# Designing a minibinder for D-aminoacyl-tRNA deacylase

The starting design is a 63-residue minibinder that lays its first strand alongside a strand of D-aminoacyl-tRNA deacylase from Legionella pneumophila and rests a helix on the neighboring surface. All structures and binding effects here are computed predictions, not experimental results.

Target sequence: MLTVLQRVKEARVDIDGQTVGKINHGLLILCGFEPKDSLENIKRMLDKCINYRIFEDPSGKMNLSLKDVNGGLLLVPQFTLMADTQKGLRPSFSNAASPELGRELFDNLLTLAQKCHQNTQSGCFGANMQVYLCNDGPVTFLLQF

Starting binder: RRRLRIIQRYRRRPGESPRTILAAILALIEALFGRSGSARLRRLRRRARELAREGRDELTIDV

Modelled complex:
């Protein structure tokens, strides 16, 4: 599973000119799934992202997590993110999860996120989405799980 | 074809240089597409340098 985390002042997902998910200060996460992915690594991803200390405390140090600041969490499924991994980090035999598996994994991720973080928003798997964001920093990470 | 269009704005902090914004854009491109020397990545990196030189704060990426 690959994730692109961005700290945002605001973000939203539009489909056909309609906003389907919106947050203010928080995290936007692009999620790409692999055939090997399961509920186990989705749980590890979610725990890591929610507790990742990338928000500034009153002294300006990145000591706070999304959970500490009660920020928004915007989850965006990105099926094609996995299509170029062979060129990115290491030669990888992993391909993107099938659309069917990717949808199932994203639904599981969204269900888990909604249980553990109140301000959880999402895009729509398989839709043609326009993602608008203002990066806060900038702060951007690629995390693999 | 299903595509994700990412329209990303960078809010410039007071005193922040265009090089900081360029570095952030290049890091995003690397995260999305890796560090390969592909023609696509070279074009995107060139576009990012142009945006930074022009003082623009918005980038659209089709993924």
């Amino acid at each position: 599973m690959l994730t692109v985390l961005q700290r945002v002042k605001e973000a939203r997902v539009d489909i056909d000119g309609q906003t389907v998910g919106k947050i203010n200060h928080g995290l936007l996460i692009l999620c790409g799934f692999e055939p090997k992915d399961s509920l186990e690594n989705i749980k590890r991803m979610l725990d890591k992202c929610i507790n990742y200390r990338i928000f500034e405390d009153p002294s300006g140090k990145m000591n706070l997590s999304l959970k500490d600041v009660n920020g928004g969490l915007l989850l965006v499924p990105q099926f094609t993110l996995m299509a170029d991994t062979q060129k990115g980090l290491r030669p990888s035999f992993s391909n993107a999860a099938s659309p069917e598996l990717g949808r199932e994994l994203f639904d599981n991720l969204l269900t888990l996120a909604q249980k553990c973080h109140q301000n959880t928003q999402s895009g729509c798997f398989g839709a043609n989405m326009q993602v608008y964001l203002c990066n806060d920093g900038p702060v951007t990470f690629l995390l693999q799980f | 074809r299903r595509r994700l269009r990412i329209i990303q704005r960078y809010r410039r902090r007071p005193g922040e240089s265009p090089r900081t914004i360029l570095a952030a854009i290049l890091a995003l491109i690397e995260a999305l597409f890796g560090r390969s020397g592909s023609a696509r990545l070279r074009r995107l990196r060139r576009r990012a340098r142009e945006l930074a030189r022009e003082g623009r704060d918005e980038l659209t990426i089709d993924v």

Binder Arg5, Ile7 and Arg9 form a ladder of backbone hydrogen bonds with target Met129, Val131, Leu133 and Asn135. Binder Leu4 and Val63 meet target Gln78, while the helix sets Ala24 against target Pro138 and Ala31 against target Val4. Each mutant is compared with the parent, meaning the best design so far.

## Ile6Phe + Arg9Leu

Q: What happens when the binder's first strand takes an aromatic ring and trades a charge for leucine?

A: The mutant ranks worse and is dropped. In the parent, Ile6 grazes target Leu30, Val131 and Leu133, and Arg9 lies against target Cys134. The mutant cannot be placed reliably, so its contacts are unknown and neither mutation can be singled out.

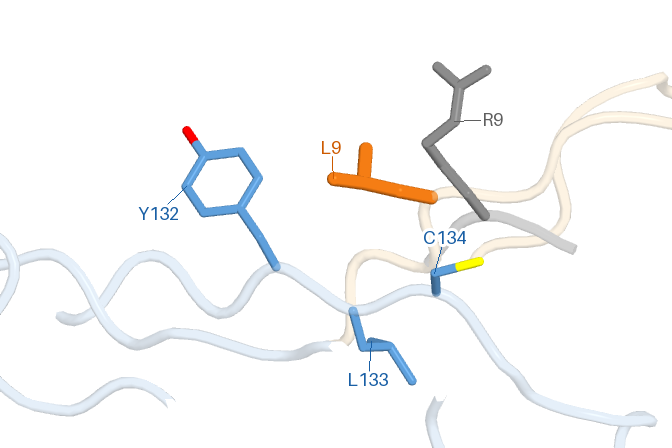
Arg9Leu, with the old side chain in gray, the new one in orange, and target Tyr132, Leu133 and Cys134 in blue. Throughout, dashed lines are the polar contacts of just the one model drawn; only those that persist from model to model count as bonds in the text.

## Arg2Pro + Ile7Val

Q: How does the binder fare with proline in its opening loop and a smaller branched residue in the strand?

A: It outperforms the parent in silico and replaces it. Pro2 still touches target Gly126, and Val7 keeps both the strand pairing and the contact with target Tyr132. Binder Arg3 gains a backbone hydrogen bond to target Asn128. Proline may steady the entry to the strand, though the mutations are not tested separately.

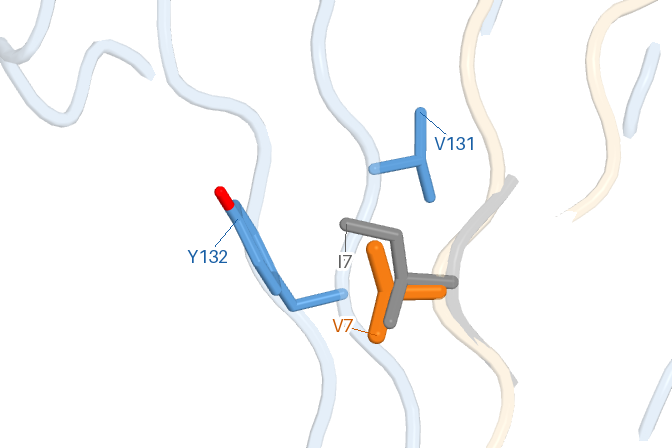
Ile7Val beside target Val131 and Tyr132.

## Val63Pro

Q: What does proline do at the end of the binder's second strand?

A: The predicted effect is negative, so valine stays. Val63 rests against target Gln78, whereas the mutant has no dependable pose. Proline lacks a backbone NH and may suit this strand poorly.

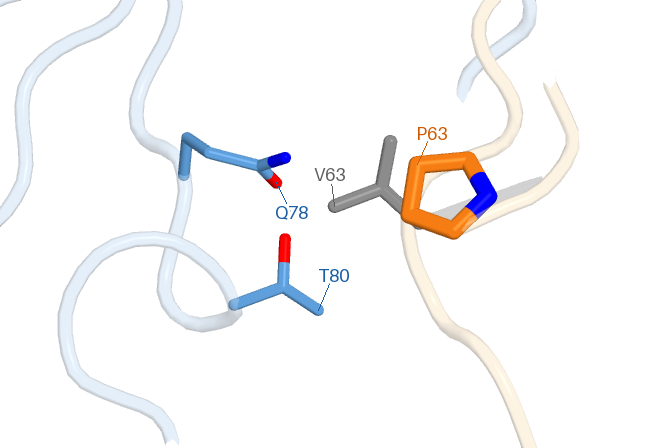
Val63Pro near target Gln78 and Thr80.

## Arg3Leu + Phe33Val

Q: What follows from leucine early in the first strand and valine in the first helix?

A: This pair is inferior by the score and is set aside. Leu3 keeps the backbone pairing with target Met129 but loses the bond to target Asn128. Phe33 brushes target Leu89 and Arg90, while Val33 makes no lasting contact. The binder also shifts as a whole, which obscures the cause.

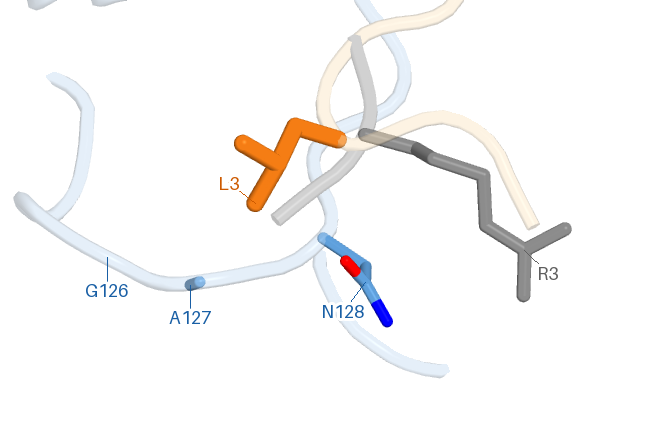
Arg3Leu with target Gly126, Ala127 and Asn128.

## Arg9Tyr + Ala31Met

Q: How do tyrosine on the strand and methionine on the helix compare with the parent?

A: Together they underperform in silico, and neither is kept. Tyr9 preserves the backbone pairing and adds a hydrogen bond to target Glu10. Met31 stays on target Leu142 but exchanges target Val4 for Thr140 and Phe141. Binder Arg13 loses its salt bridge to target Glu56. The losses may outweigh the new contacts.

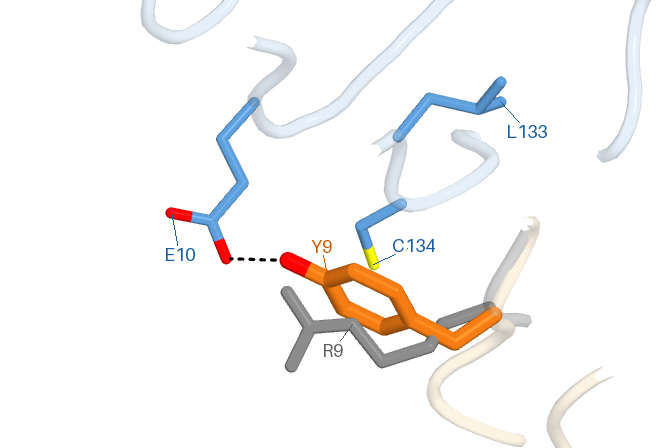
Arg9Tyr with target Glu10, Leu133 and Cys134.

## Arg3Asp + Arg9Leu

Q: What if two strand arginines become an acid and a hydrophobe?

A: The mutant ranks worse, leaving the parent in place. Both arginines pair with the target strand through their backbones, but the mutant's placement is too uncertain to show what becomes of those bonds.

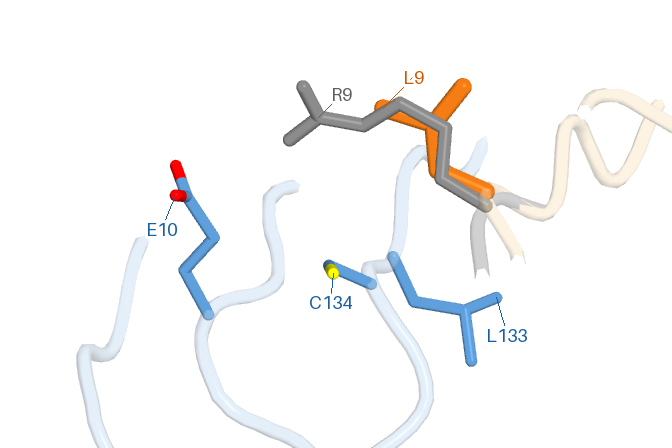
Arg9Leu near target Glu10, Leu133 and Cys134.

## Leu4Met + Ile25Trp

Q: What comes of methionine in the strand together with tryptophan in the first helix?

A: The mutant is far superior by the score and becomes the parent. Met4 keeps leucine's contacts with target Gln78 and Val131 but not Met129. Trp25, like isoleucine, has no stable target contact. Elsewhere, binder Tyr10 gains a hydrogen bond to the backbone of target Gly137, and binder Arg11 forms a salt bridge with target Glu10. Flexible methionine may let the strand settle, or tryptophan may support the fold; their shares are unknown.

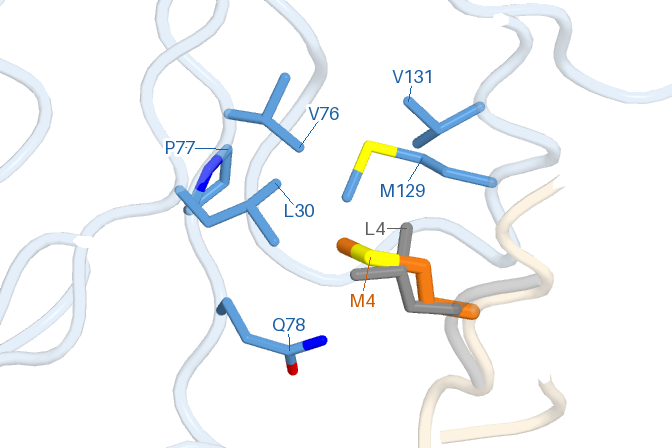
Leu4Met among target Val76, Gln78, Met129 and Val131.

## Leu41Tyr

Q: Does tyrosine in the binder's second helix change the ranking?

A: The mutant ranks about the same and is not adopted. Neither side chain engages the target consistently, which may explain the tie, although binder Arg35 loses touch with target Leu2.

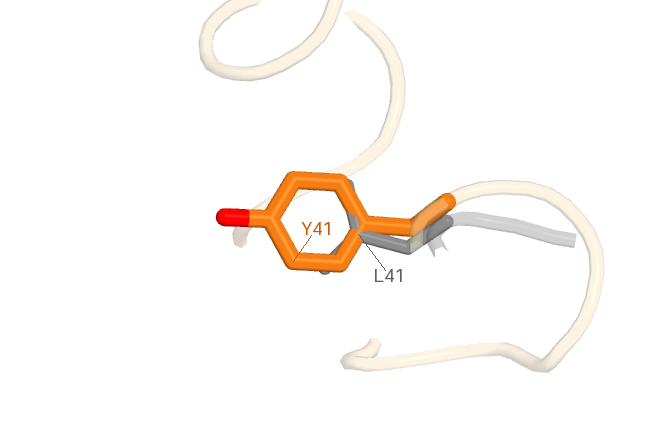
Leu41Tyr, with no target residue close enough to draw.

## Arg9His + Arg13His

Q: How does histidine serve in place of arginine in the strand and the following loop?

A: The predicted effect is strongly negative, and both arginines stay. His9 retains the backbone pairing. His13 hydrogen-bonds to target Lys9, relieving a close approach of positive charges, but gives up the salt bridge to target Asp136. Binder Arg11, Arg35 and Ser36 also lose contacts. Histidine is shorter and mostly neutral, so lost charge pairing is a plausible contributor.

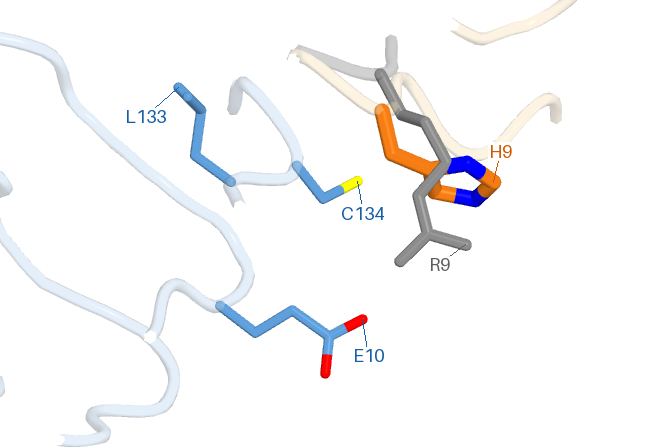
Arg9His beside target Glu10, Leu133 and Cys134.

## Gly37Tyr

Q: What happens when a binder loop glycine acquires an aromatic side chain?

A: The predicted effect is neutral, and the parent stands. Glycine has no regular partner on the target, and tyrosine only skims target Thr85, apparently too lightly to matter.

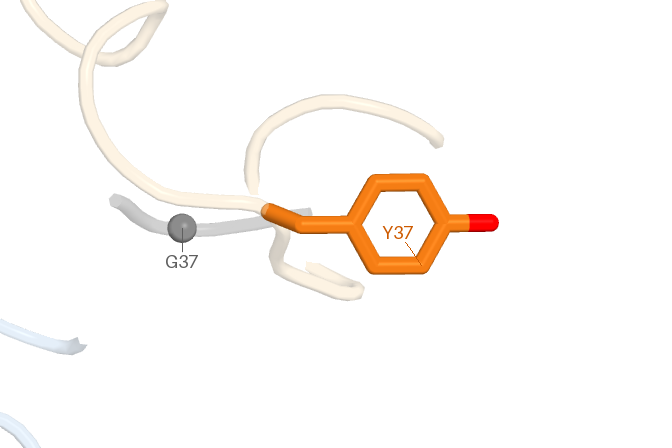
Gly37Tyr, with the old binder laid onto the new pose and no target residue near enough to draw.

## Ile21Val

Q: What is the effect of trimming an isoleucine in the first helix?

A: The mutant ranks better and is the new parent. Neither residue holds a contact with the target, so the interface does not explain the gain.

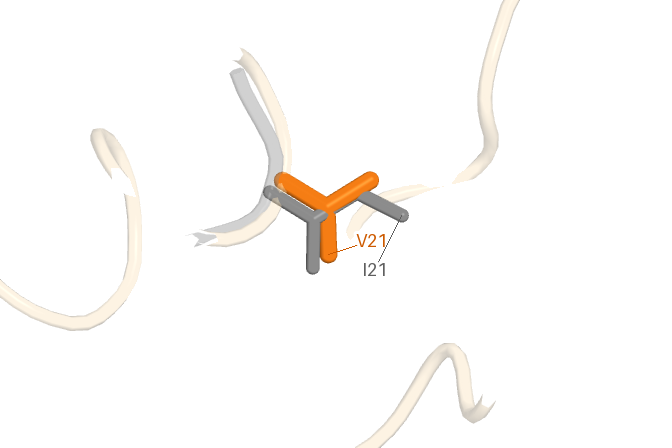
Ile21Val, with no target residue within drawing distance.

## Ala31Val + Val63Arg

Q: How do larger residues fare at these helix and chain-end contacts?

A: They are far inferior by the score and are discarded. Val31 keeps alanine's contact with target Val4 and adds target Thr140 and Leu142. Arg63 stays on target Gln78, reaches target Leu81 and hydrogen-bonds to the backbone of target Thr80. Binder Tyr10, however, leaves target Asn135. The added bulk may disturb the fit despite the extra contacts.

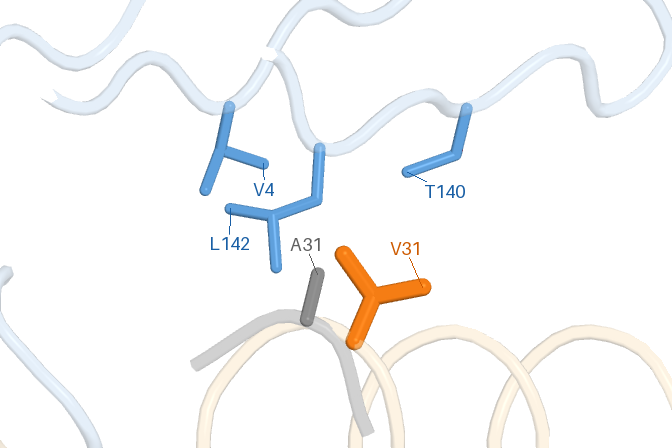
Ala31Val with target Val4, Thr140 and Leu142.

## Arg3Leu

Q: What does this strand mutation do on its own?

A: It underperforms in silico, so Arg3 remains. Leu3 pairs with target Met129 and touches target Phe79, but the backbone bond to target Asn128 disappears again, and binder Arg1 loses its own contact with that phenylalanine. The new hydrophobic contact seems a poor trade.

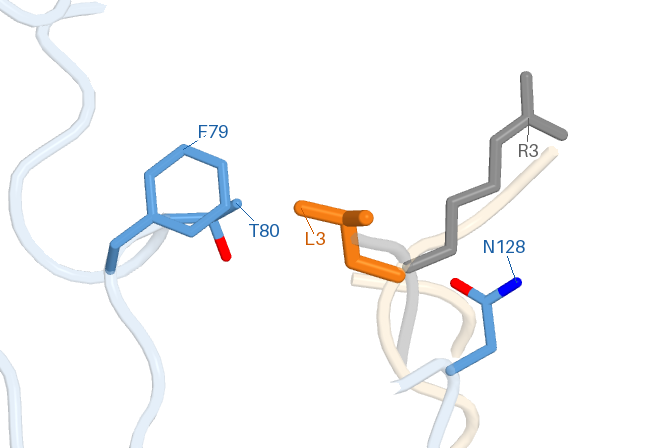
Arg3Leu near target Phe79, Thr80 and Asn128.

## Ile6Val

Q: How does the first strand respond to losing one carbon here?

A: The mutant ranks worse, and Ile6 is retained. Valine still grazes target Val131 and Leu133 but no longer reaches target Leu30, and binder Met4 loses target Val76. Even light contacts may help seat the strand.

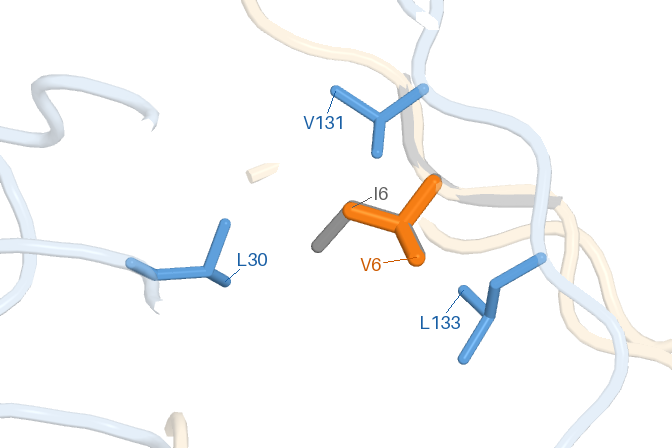
Ile6Val with target Leu30, Val131 and Leu133.

## Met4Trp

Q: What if the strand's methionine becomes tryptophan?

A: The mutant ranks far worse and is rejected. Trp4 keeps target Val76 and Gln78 and adds target Pro77 and Met129, but loses target Val131. Binder Tyr10 also parts from target Asn135. The large, rigid ring probably fits this site less well than a flexible chain.

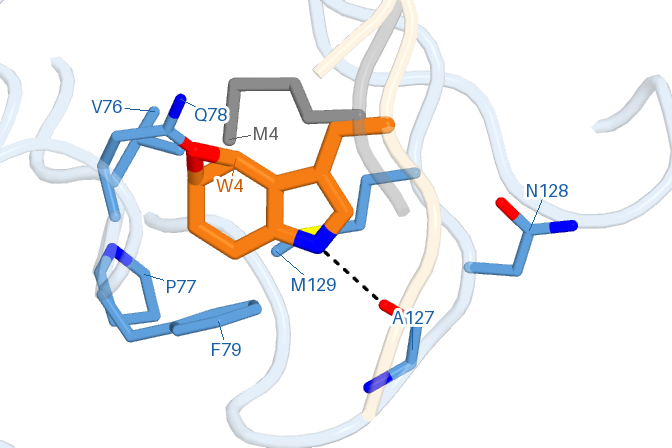
Met4Trp among target Val76, Pro77, Gln78 and Met129.

## Arg3Tyr + Met4Asn

Q: What results from tyrosine and asparagine side by side in the strand?

A: The pair underperforms heavily in silico, and the parent is kept. Tyr3 lies against target Phe79 but lacks arginine's backbone bonds to target Asn128 and Met129. Asn4 hydrogen-bonds to target Gln78 and the backbone of target Pro77, while abandoning target Val76 and Val131. The new polar bonds apparently cannot replace the lost pairing and hydrophobic packing.

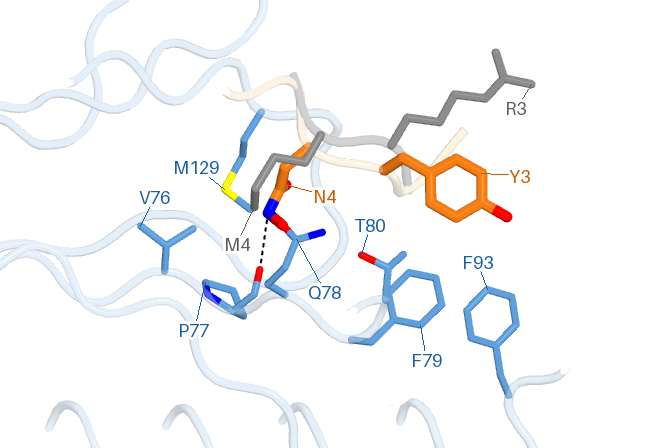
Arg3Tyr + Met4Asn with target Val76, Pro77, Gln78, Phe79 and Met129.

## The resulting design

The best design carries Arg2Pro + Leu4Met + Ile7Val + Ile21Val + Ile25Trp. It ranks far better than the start, and its interface is predicted with confidence.

Final binder: RPRMRIVQRYRRRPGESPRTVLAAWLALIEALFGRSGSARLRRLRRRARELAREGRDELTIDV

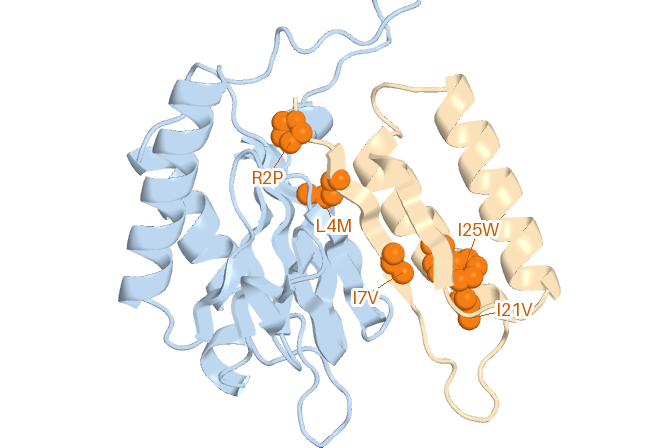
The final complex, with the target in pale blue, the binder in pale orange and side chains that differ from the start as orange spheres.

## What this target wants

The predictions favor a binder strand whose positions 3, 5, 7 and 9 pair with the target backbone from Met129 to Asn135. Binder position 4 suits a flexible hydrophobe such as methionine, reaching target Val76 and Val131. Isoleucine is preferred to valine at binder position 6, and arginine to leucine at position 3. Every mutant replacing Arg9 ranks lower, though each carries another mutation too.

Further along, the favored design uses polar partners: binder Gln8 with target Gln6, binder Tyr10 with target Gly137, and binder Arg11 with target Glu10. Small alanines at binder positions 24, 27 and 31 face the target from the helix, and binder Arg35 and Ser36 hold the target loop at Thr85 and Gln86.

The predictions disfavor tryptophan at binder position 4 and proline at 63. On the weaker evidence of paired mutations, they also discourage asparagine at 4, histidine at 13, larger residues at 31 and arginine at 63. Extra contacts alone do not ensure better predicted binding, especially when existing ones are lost.